Biochemist: The target is the Lj965 prophage protein from Lactobacillus.

Target sequence: MNNPTKNRLITEDEAIELTMTSNNLTAGLDAIETIALNLKCKDKKEVDQLAGLIAGMKALSTKNSNFLENLVMKF

Starting nanobody: QVQLQESGGGLVQPGGSLRLSCAASGLINGNNWMSWYRQAPGKERELVATTNSRGSNIQYADSVKGRFTISRDNAKNTVSLQMNSLKPEDTAVYYCNLIDLEDYKRLQYWGQGTQVTVSS

Predicted structure:
Amino acid sequence: MNNPTKNRLITEDEAIELTMTSNNLTAGLDAIETIALNLKCKDKKEVDQLAGLIAGMKALSTKNSNFLENLVMKF
Amino acid sequence: QVQLQESGGGLVQPGGSLRLSCAASGLINGNNWMSWYRQAPGKERELVATTNSRGSNIQYADSVKGRFTISRDNAKNTVSLQMNSLKPEDTAVYYCNLIDLEDYKRLQYWGQGTQVTVSS
Repeated sequence: MNNPTKNRLITEDEAIELTMTSNNLTAGLDAIETIALNLKCKDKKEVDQLAGLIAGMKALSTKNSNFLENLVMKF
Repeated sequence: QVQLQESGGGLVQPGGSLRLSCAASGLINGNNWMSWYRQAPGKERELVATTNSRGSNIQYADSVKGRFTISRDNAKNTVSLQMNSLKPEDTAVYYCNLIDLEDYKRLQYWGQGTQVTVSS
């Protein structure tokens, strides 16, 4: 079944590393979001903008994490 | 080392409901999946439902979609499977499974299983 024009496969170790890296980034963004949402500031506008930016980055990282988790699950 | 303990199995009539629970003890990080598998007599063990720790990647076997719901409580380190509209075909031993990624290794843990019997 070998076909030299087929897509390259990544190793299980590579898939695990990518998944752990992405999951750790996603967890870090979640923690930062939690901090931002719990800040006690009189001027909430900048804190709300920061929380919104973090949420956007977390959504992107979550999508990447889900894809990589699915890749690991196929091994 | 993680240990998994299932509960909630039993005998139920077709169309009935059961809720399975699995408690994980030990150290668990956010790089893991908790899943339910089942094995009926004479059949291979099959994936029923799985969820990651964030609840953002949830998958079901086609045969249970719309009837079963997996949920996870990270504060209690538990995963649950709400099984509605049960059919005789759902009769099996249900196993809790954890896949954990730690130190660039894939570690897998299984519970002892809990019997679900759907019969008149």

Structural biologist: All the structures and binding effects discussed here are computed, not measured.

Biochemist: Numbering each chain sequentially, the first candidate changes the nanobody's N to I at position 52 and S to N at position 56. What happens?

Structural biologist: Predicted binding is much weaker. In the starting design, these CDR2 residues hydrogen-bond to the target, N52 to E69 and S56 to N66. The candidate has no reliable placement, but isoleucine's side chain cannot donate a hydrogen bond, which may be part of the cost.

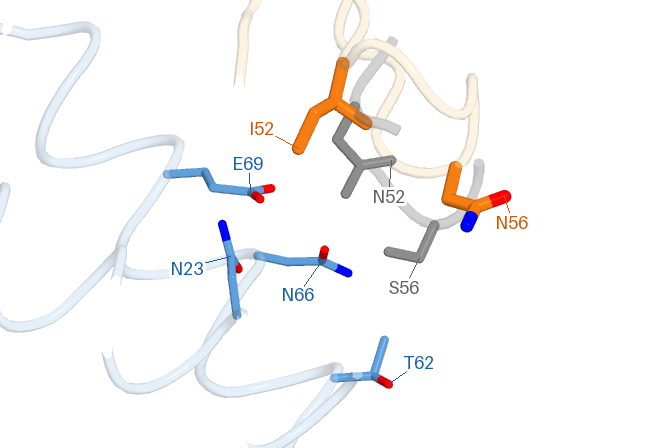
N to I at 52 and S to N at 56 near target N66 and E69, with old side chains gray, new ones orange and target residues blue. Throughout, dashed lines are the polar contacts of just the one model drawn; the text counts only contacts that most of the models share.

Biochemist: What about N to K at position 52 with S to Y at position 56?

Structural biologist: Again predicted binding is far weaker, and the binding mode is uncertain. Lysine could in principle pair with the target's E69, but both replacements are larger and may not fit where the short polar side chains bond. The starting design remains the parent.

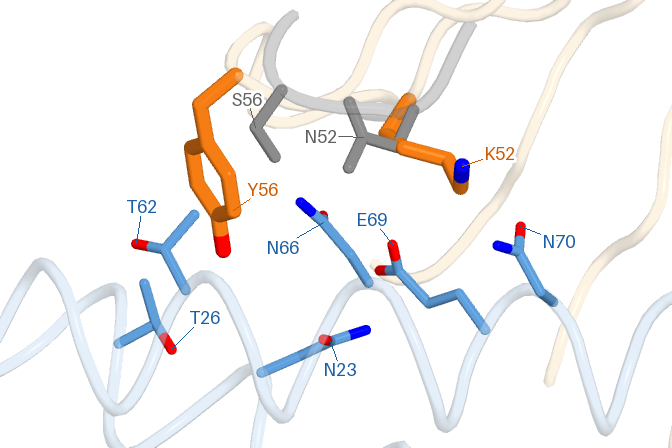
N to K at 52 and S to Y at 56, with target N66, E69 and N70.

Biochemist: In CDR3, take D to T at position 103 and Y to R at position 104.

Structural biologist: Predicted binding is stronger, so this becomes the parent. Neither residue at 103 keeps a contact with the target. Y104 lies against the target's E17 and M20, whereas R104 only grazes I16, so direct contacts don't explain the gain. Together the changes make the loop more positive, which may suit the target's acidic stretch around D13 and E17.

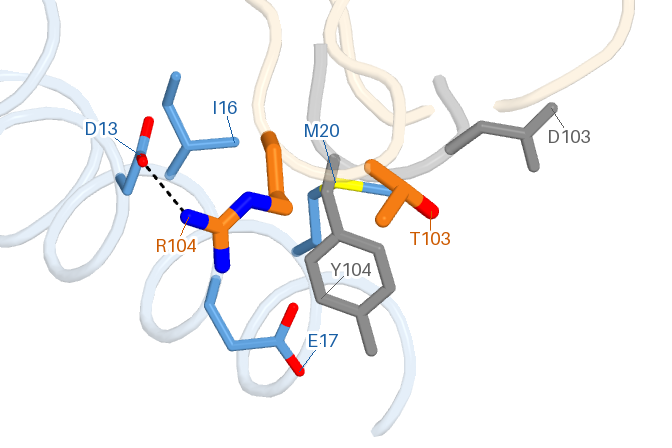
D to T at 103 and Y to R at 104, with target D13, I16, E17 and M20.

Biochemist: And W to Y at position 33 with R to S at position 104?

Structural biologist: That pair gives weaker predicted binding. In CDR1, W33 rests on the target's E69, V72 and M73. The smaller tyrosine gives up V72, which the nanobody's L101 picks up, and the nanobody's R54 loses its hydrogen bond to N66. Serine brushes the acidic stretch without arginine's charge. Either change could be responsible.

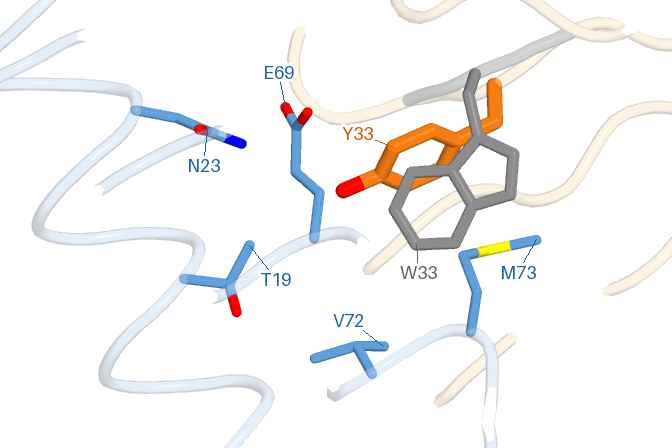
W to Y at 33, with target E69, V72 and M73.

Biochemist: Next is N to L at position 31 with K to F at position 105.

Structural biologist: Predicted binding is much weaker, with no dependable model of the complex. The parent's N31 sits against the target's M20 and hydrogen-bonds to N23 and N24. Leucine is similar in size but cannot make those bonds. K105 only skims the target's I16, though losing its charge could matter too.

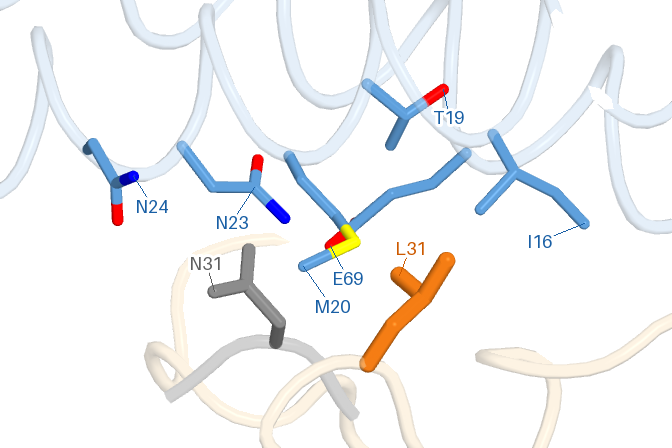
N to L at 31, with target M20, N23 and N24.

Biochemist: How does N to M at position 31 fare with E to R at position 102?

Structural biologist: It is far weaker in predicted binding. M31 lies against the target's T19 and M20, but the hydrogen bonds to N23 and N24 disappear. Position 102 loses its light touch on M20, and the nanobody's W33, R54 and L101 each shed some packing. Nonpolar contact at 31 seems a poor substitute for the amide's bonds.

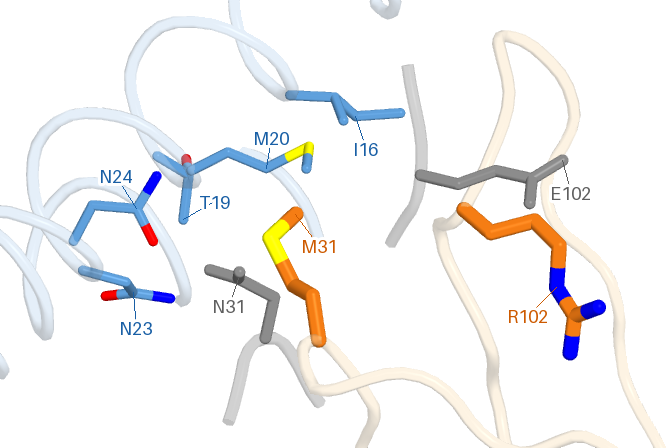
N to M at 31 and E to R at 102, with target T19, M20, N23 and N24.

Biochemist: Suppose we change G to I at position 30 and S to D at position 56.

Structural biologist: Predicted binding comes out stronger, and both changes carry forward. Isoleucine settles against the target's N23, which glycine hardly reaches. Yet D56 gives up serine's hydrogen bonds to N66 and puts a negative charge near the target's E69, while the nanobody's N57 and Q59 lose hydrogen bonds too. The added packing may help, but the contacts don't fully account for this result.

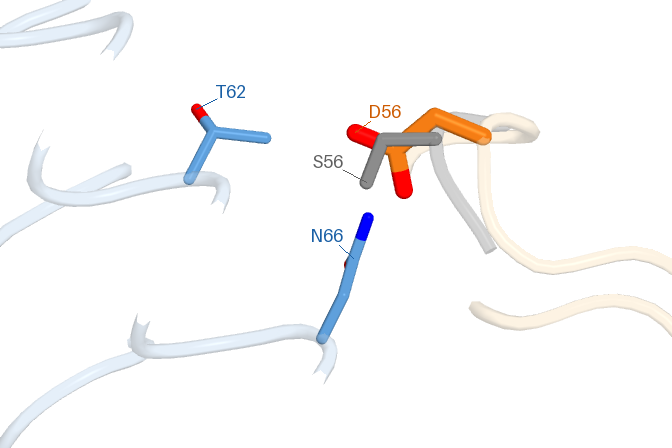
S to D at 56, with target T62 and N66.

Biochemist: Then D to H at position 56 and Q to N at position 59?

Structural biologist: Weaker predicted binding follows. Histidine removes the like-charge pairing and hydrogen-bonds to the target's N66, and position 59 trades a faint touch on N70 for contact with M73. However, the nanobody's N57 loses its bonds to E69 and N70, and its I30 leaves N23. Those losses may outweigh the local gains.

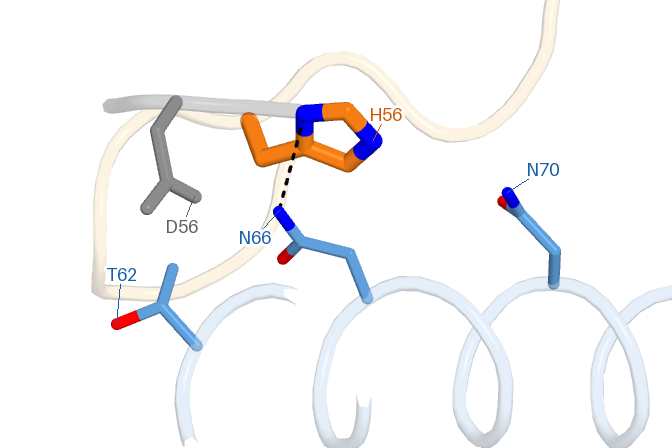
D to H at 56, with target T62, N66 and N70.

Biochemist: What of I to V at position 99 and L to V at position 101?

Structural biologist: Predicted binding is weaker. In the parent's CDR3, I99 meets the target's M73, and L101 covers I16, T19 and M20. V99 no longer holds a contact, and V101 just skims I16 and M20. The nanobody's R106 also loses its hydrogen bond to the backbone of V72. Valine is probably too short for this largely hydrophobic surface.

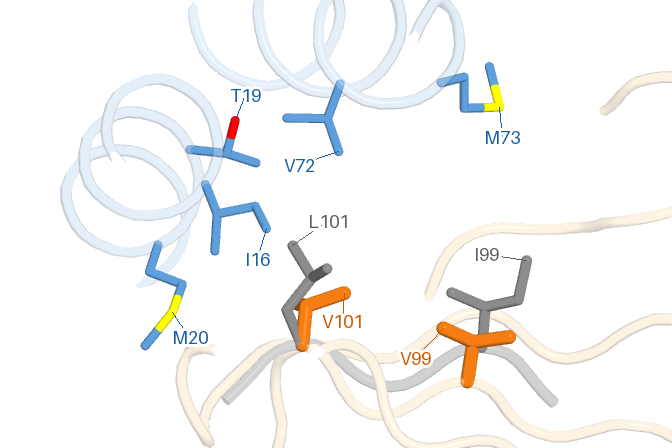
I to V at 99 and L to V at 101, with target I16, T19, M20 and M73.

Biochemist: Consider N to P at position 52 with R to Q at position 104.

Structural biologist: This candidate's predicted binding is much weaker, and it finds no convincing position on the target. In the current parent, R104 forms a salt bridge with the target's D13, which neutral glutamine cannot reproduce. Proline removes the side chain that bonds to E69 and may also distort CDR2.

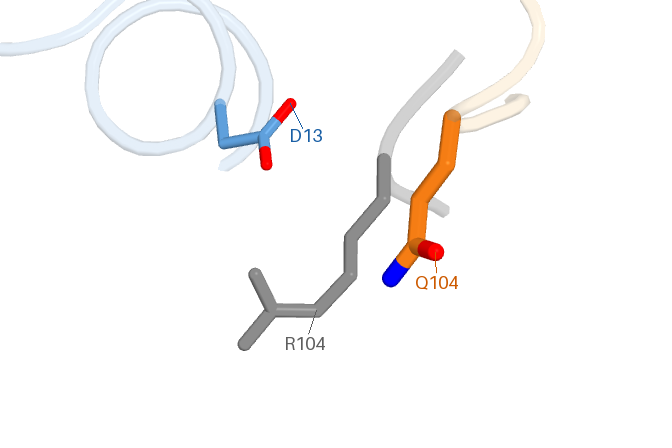
R to Q at 104 beside target D13, with the candidate overlaid on the parent's pose.

Biochemist: How about N to S at position 57 and L to Y at position 101?

Structural biologist: Predicted binding is far weaker, without a trustworthy structure to inspect. The parent's N57 leans on the target's N66 and hydrogen-bonds to E69 and N70, a span serine may be too short to cover. Tyrosine could be too bulky for leucine's place against the target's I16, T19 and M20.

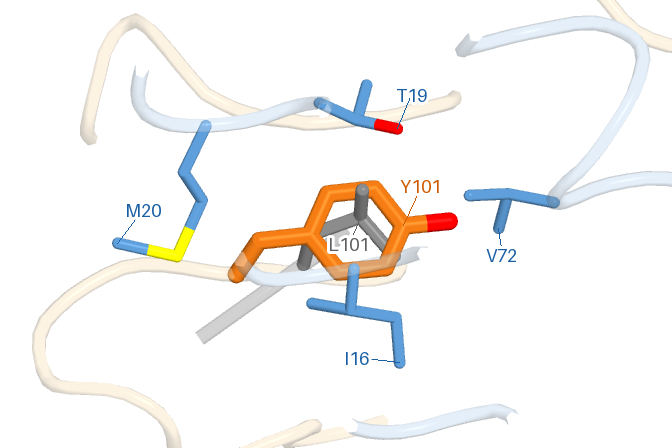
L to Y at 101, with target I16, T19, M20 and V72.

Biochemist: And N to E at position 57 together with R to F at position 104?

Structural biologist: Much weaker predicted binding here too, and the placement is unresolved. Charge offers a plausible reading: glutamate would face the target's own E69, where asparagine makes a hydrogen bond, and phenylalanine cannot form the salt bridge to D13.

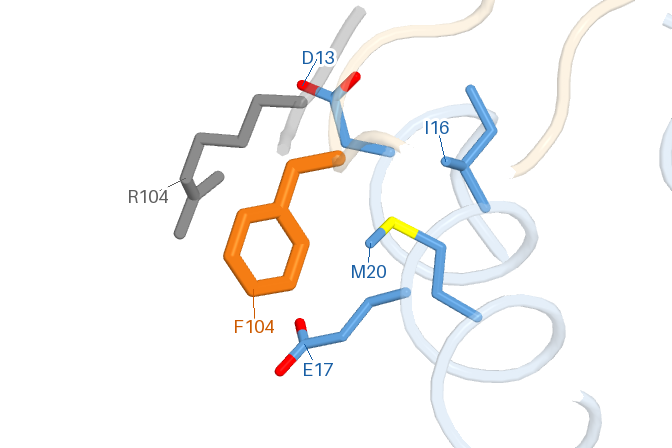
R to F at 104, with target D13, I16, E17 and M20.

Biochemist: Now take R to H at position 54 and R to G at position 104.

Structural biologist: The pair leaves predicted binding far weaker. R54 hydrogen-bonds to the target's N23 and N66 and makes a salt bridge with E69, while the shorter, mostly neutral histidine only brushes N23. Glycine loses the bridge to D13. The nanobody's D56 and Q59 gain hydrogen bonds, but these apparently cannot make up for the arginines.

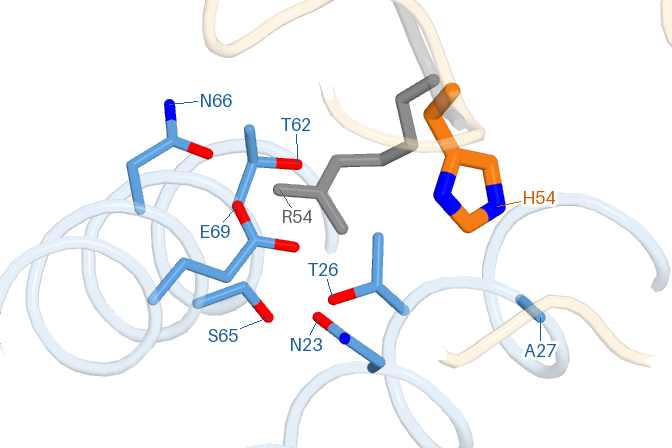
R to H at 54, with target N23, N66 and E69.

Biochemist: What happens with N to E at position 31 and R to M at position 106?

Structural biologist: Predicted binding is much weaker, and no well-defined complex emerges. The parent's R106 pairs with the target's E12 and hydrogen-bonds to the backbone of V72, and methionine's side chain can do neither. Glutamate, unlike asparagine, only accepts hydrogen bonds, so it may not suit the target's N23 and N24.

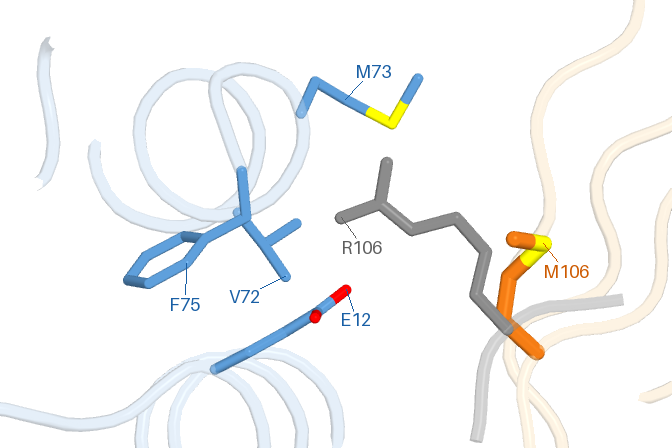
R to M at 106, overlaid on the parent's pose, with target E12, V72 and M73.

Biochemist: Next, I to N at position 30 and R to F at position 54.

Structural biologist: This gives far weaker predicted binding and leaves the orientation in doubt. Phenylalanine has no charge or polar groups to maintain arginine's links to the target's N23, N66 and E69, which seems the likelier problem. Isoleucine's contact with N23 may be lost as well.

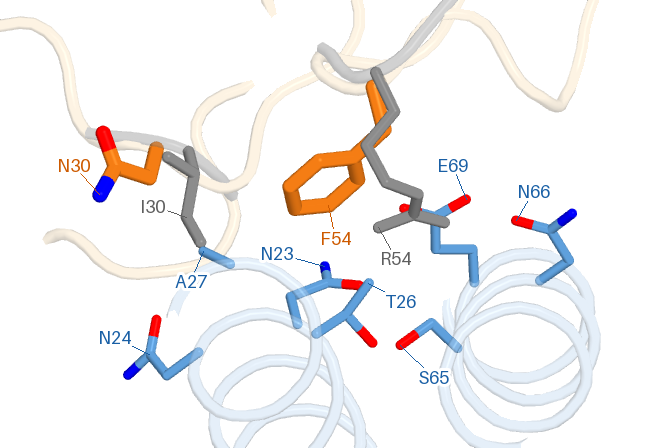
I to N at 30 and R to F at 54, overlaid on the parent's pose, with target N23, N66 and E69.

Biochemist: What about W to Y at position 33 with D to V at position 100?

Structural biologist: Predicted binding is stronger, making this the new parent. Y33 gives up the target's V72 but still rests on E69 and M73, and now hydrogen-bonds to N23 and E69. The nanobody's R54, N57 and Q59 regain contacts with T26, N66 and N70 respectively, though its I30 loosens from N23. Position 100 has no lasting contact before or after, but losing its negative charge may help near an acidic target. The earlier Y33 candidate had S104 and a different parent, so tyrosine's value may depend on context.

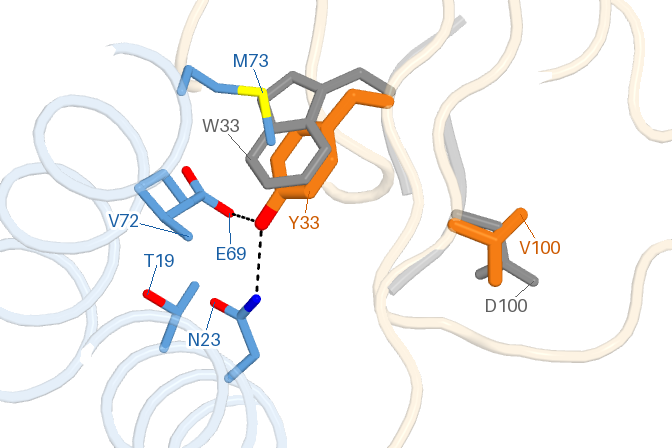
W to Y at 33 and D to V at 100, with target N23, E69, V72 and M73.

Biochemist: And I to Q at position 30 with R to N at position 54?

Structural biologist: Predicted binding becomes much weaker. Both residues at 30 touch the target only lightly. N54, though, keeps none of arginine's contacts with the target's N23, T26, N66 and E69, and the nanobody's N31, N57 and R106 also lose polar links. Polarity alone seems insufficient at 54 without length and charge.

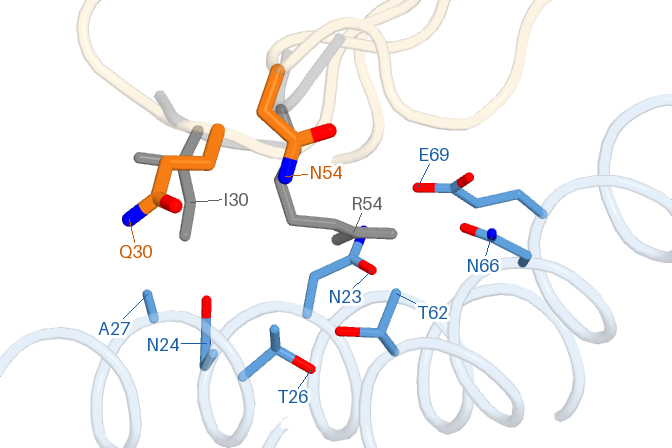
I to Q at 30 and R to N at 54, with target N23, T26, N66 and E69.

Biochemist: Suppose N to I at position 31 comes with N to L at position 57.

Structural biologist: Far weaker predicted binding results, with no credible arrangement on the target. The parent's N31 bonds to the target's N23 and N24, and its N57 to E69, N70 and the backbone of N66. Hydrocarbon side chains would probably leave those polar groups without partners.

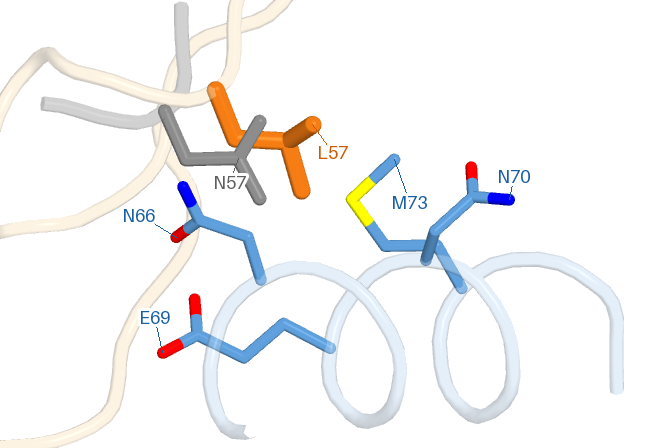
N to L at 57, with target N66, E69 and N70.

Biochemist: How does L to I at position 101 do with R to T at position 104?

Structural biologist: Predicted binding is much weaker. Isoleucine keeps the target's I16 and M20 but swaps T19 for V72. Arginine lies against D13 in this parent, whereas threonine hardly reaches it. The contact shifts look modest for so large an effect, so the lost positive charge may contribute.

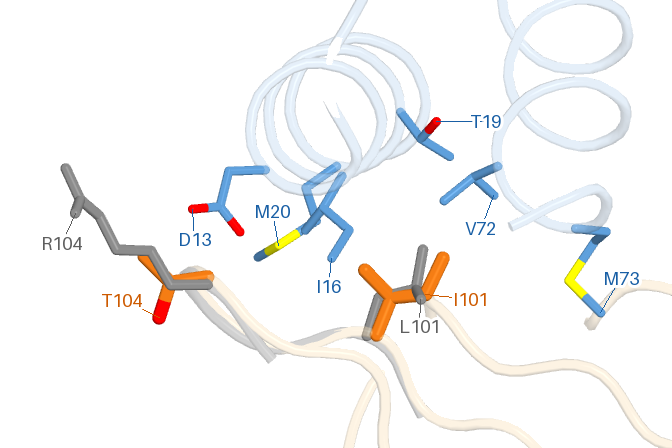
L to I at 101 and R to T at 104, with target D13, I16, T19, M20 and V72.

Biochemist: Which design is best overall?

Structural biologist: The one carrying I30, Y33, D56, V100, T103 and R104. Its predicted binding is much stronger than the starting design's, and its interface is modelled with confidence.

Final nanobody: QVQLQESGGGLVQPGGSLRLSCAASGLININNYMSWYRQAPGKERELVATTNSRGDNIQYADSVKGRFTISRDNAKNTVSLQMNSLKPEDTAVYYCNLIVLETRKRLQYWGQGTQVTVSS

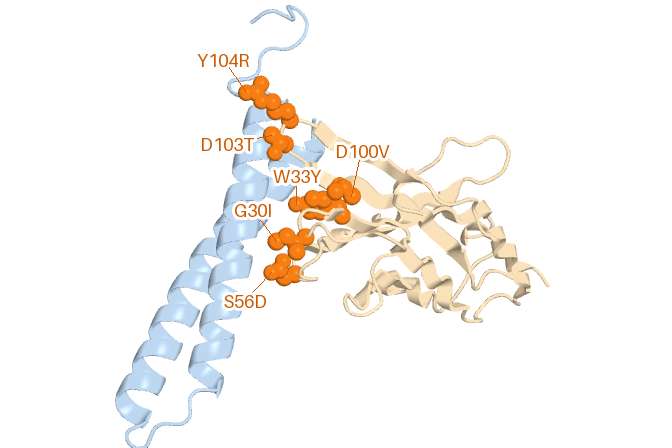
The whole final complex, with the target pale blue, the nanobody pale orange and side chains that differ from the start as orange spheres.

Biochemist: So what does this target want from a binder?

Structural biologist: The changes all come in pairs, so individual preferences are inferences. The predictions favor a polar network over the target's N23, N24, N66, E69 and N70, supplied by the nanobody's asparagines at 31, 52 and 57 and a long, positive arginine at 54. Position 33 suits an aromatic ring against the target's E69 and M73, with tyrosine adding hydrogen bonds in the final design.

In CDR3, they favor I99 against the target's M73, L101 against I16, T19 and M20, and arginines at 104 and 106 facing D13 and E12. Fewer acidic residues in that loop may also help, although CDR2 tolerates D56 near the target's E69.

The predictions argue against hydrophobic or charged replacements for the asparagines, shortening N57, removing the arginines at 54, 104 or 106, and swapping L101 for a smaller, bulkier or differently branched side chain.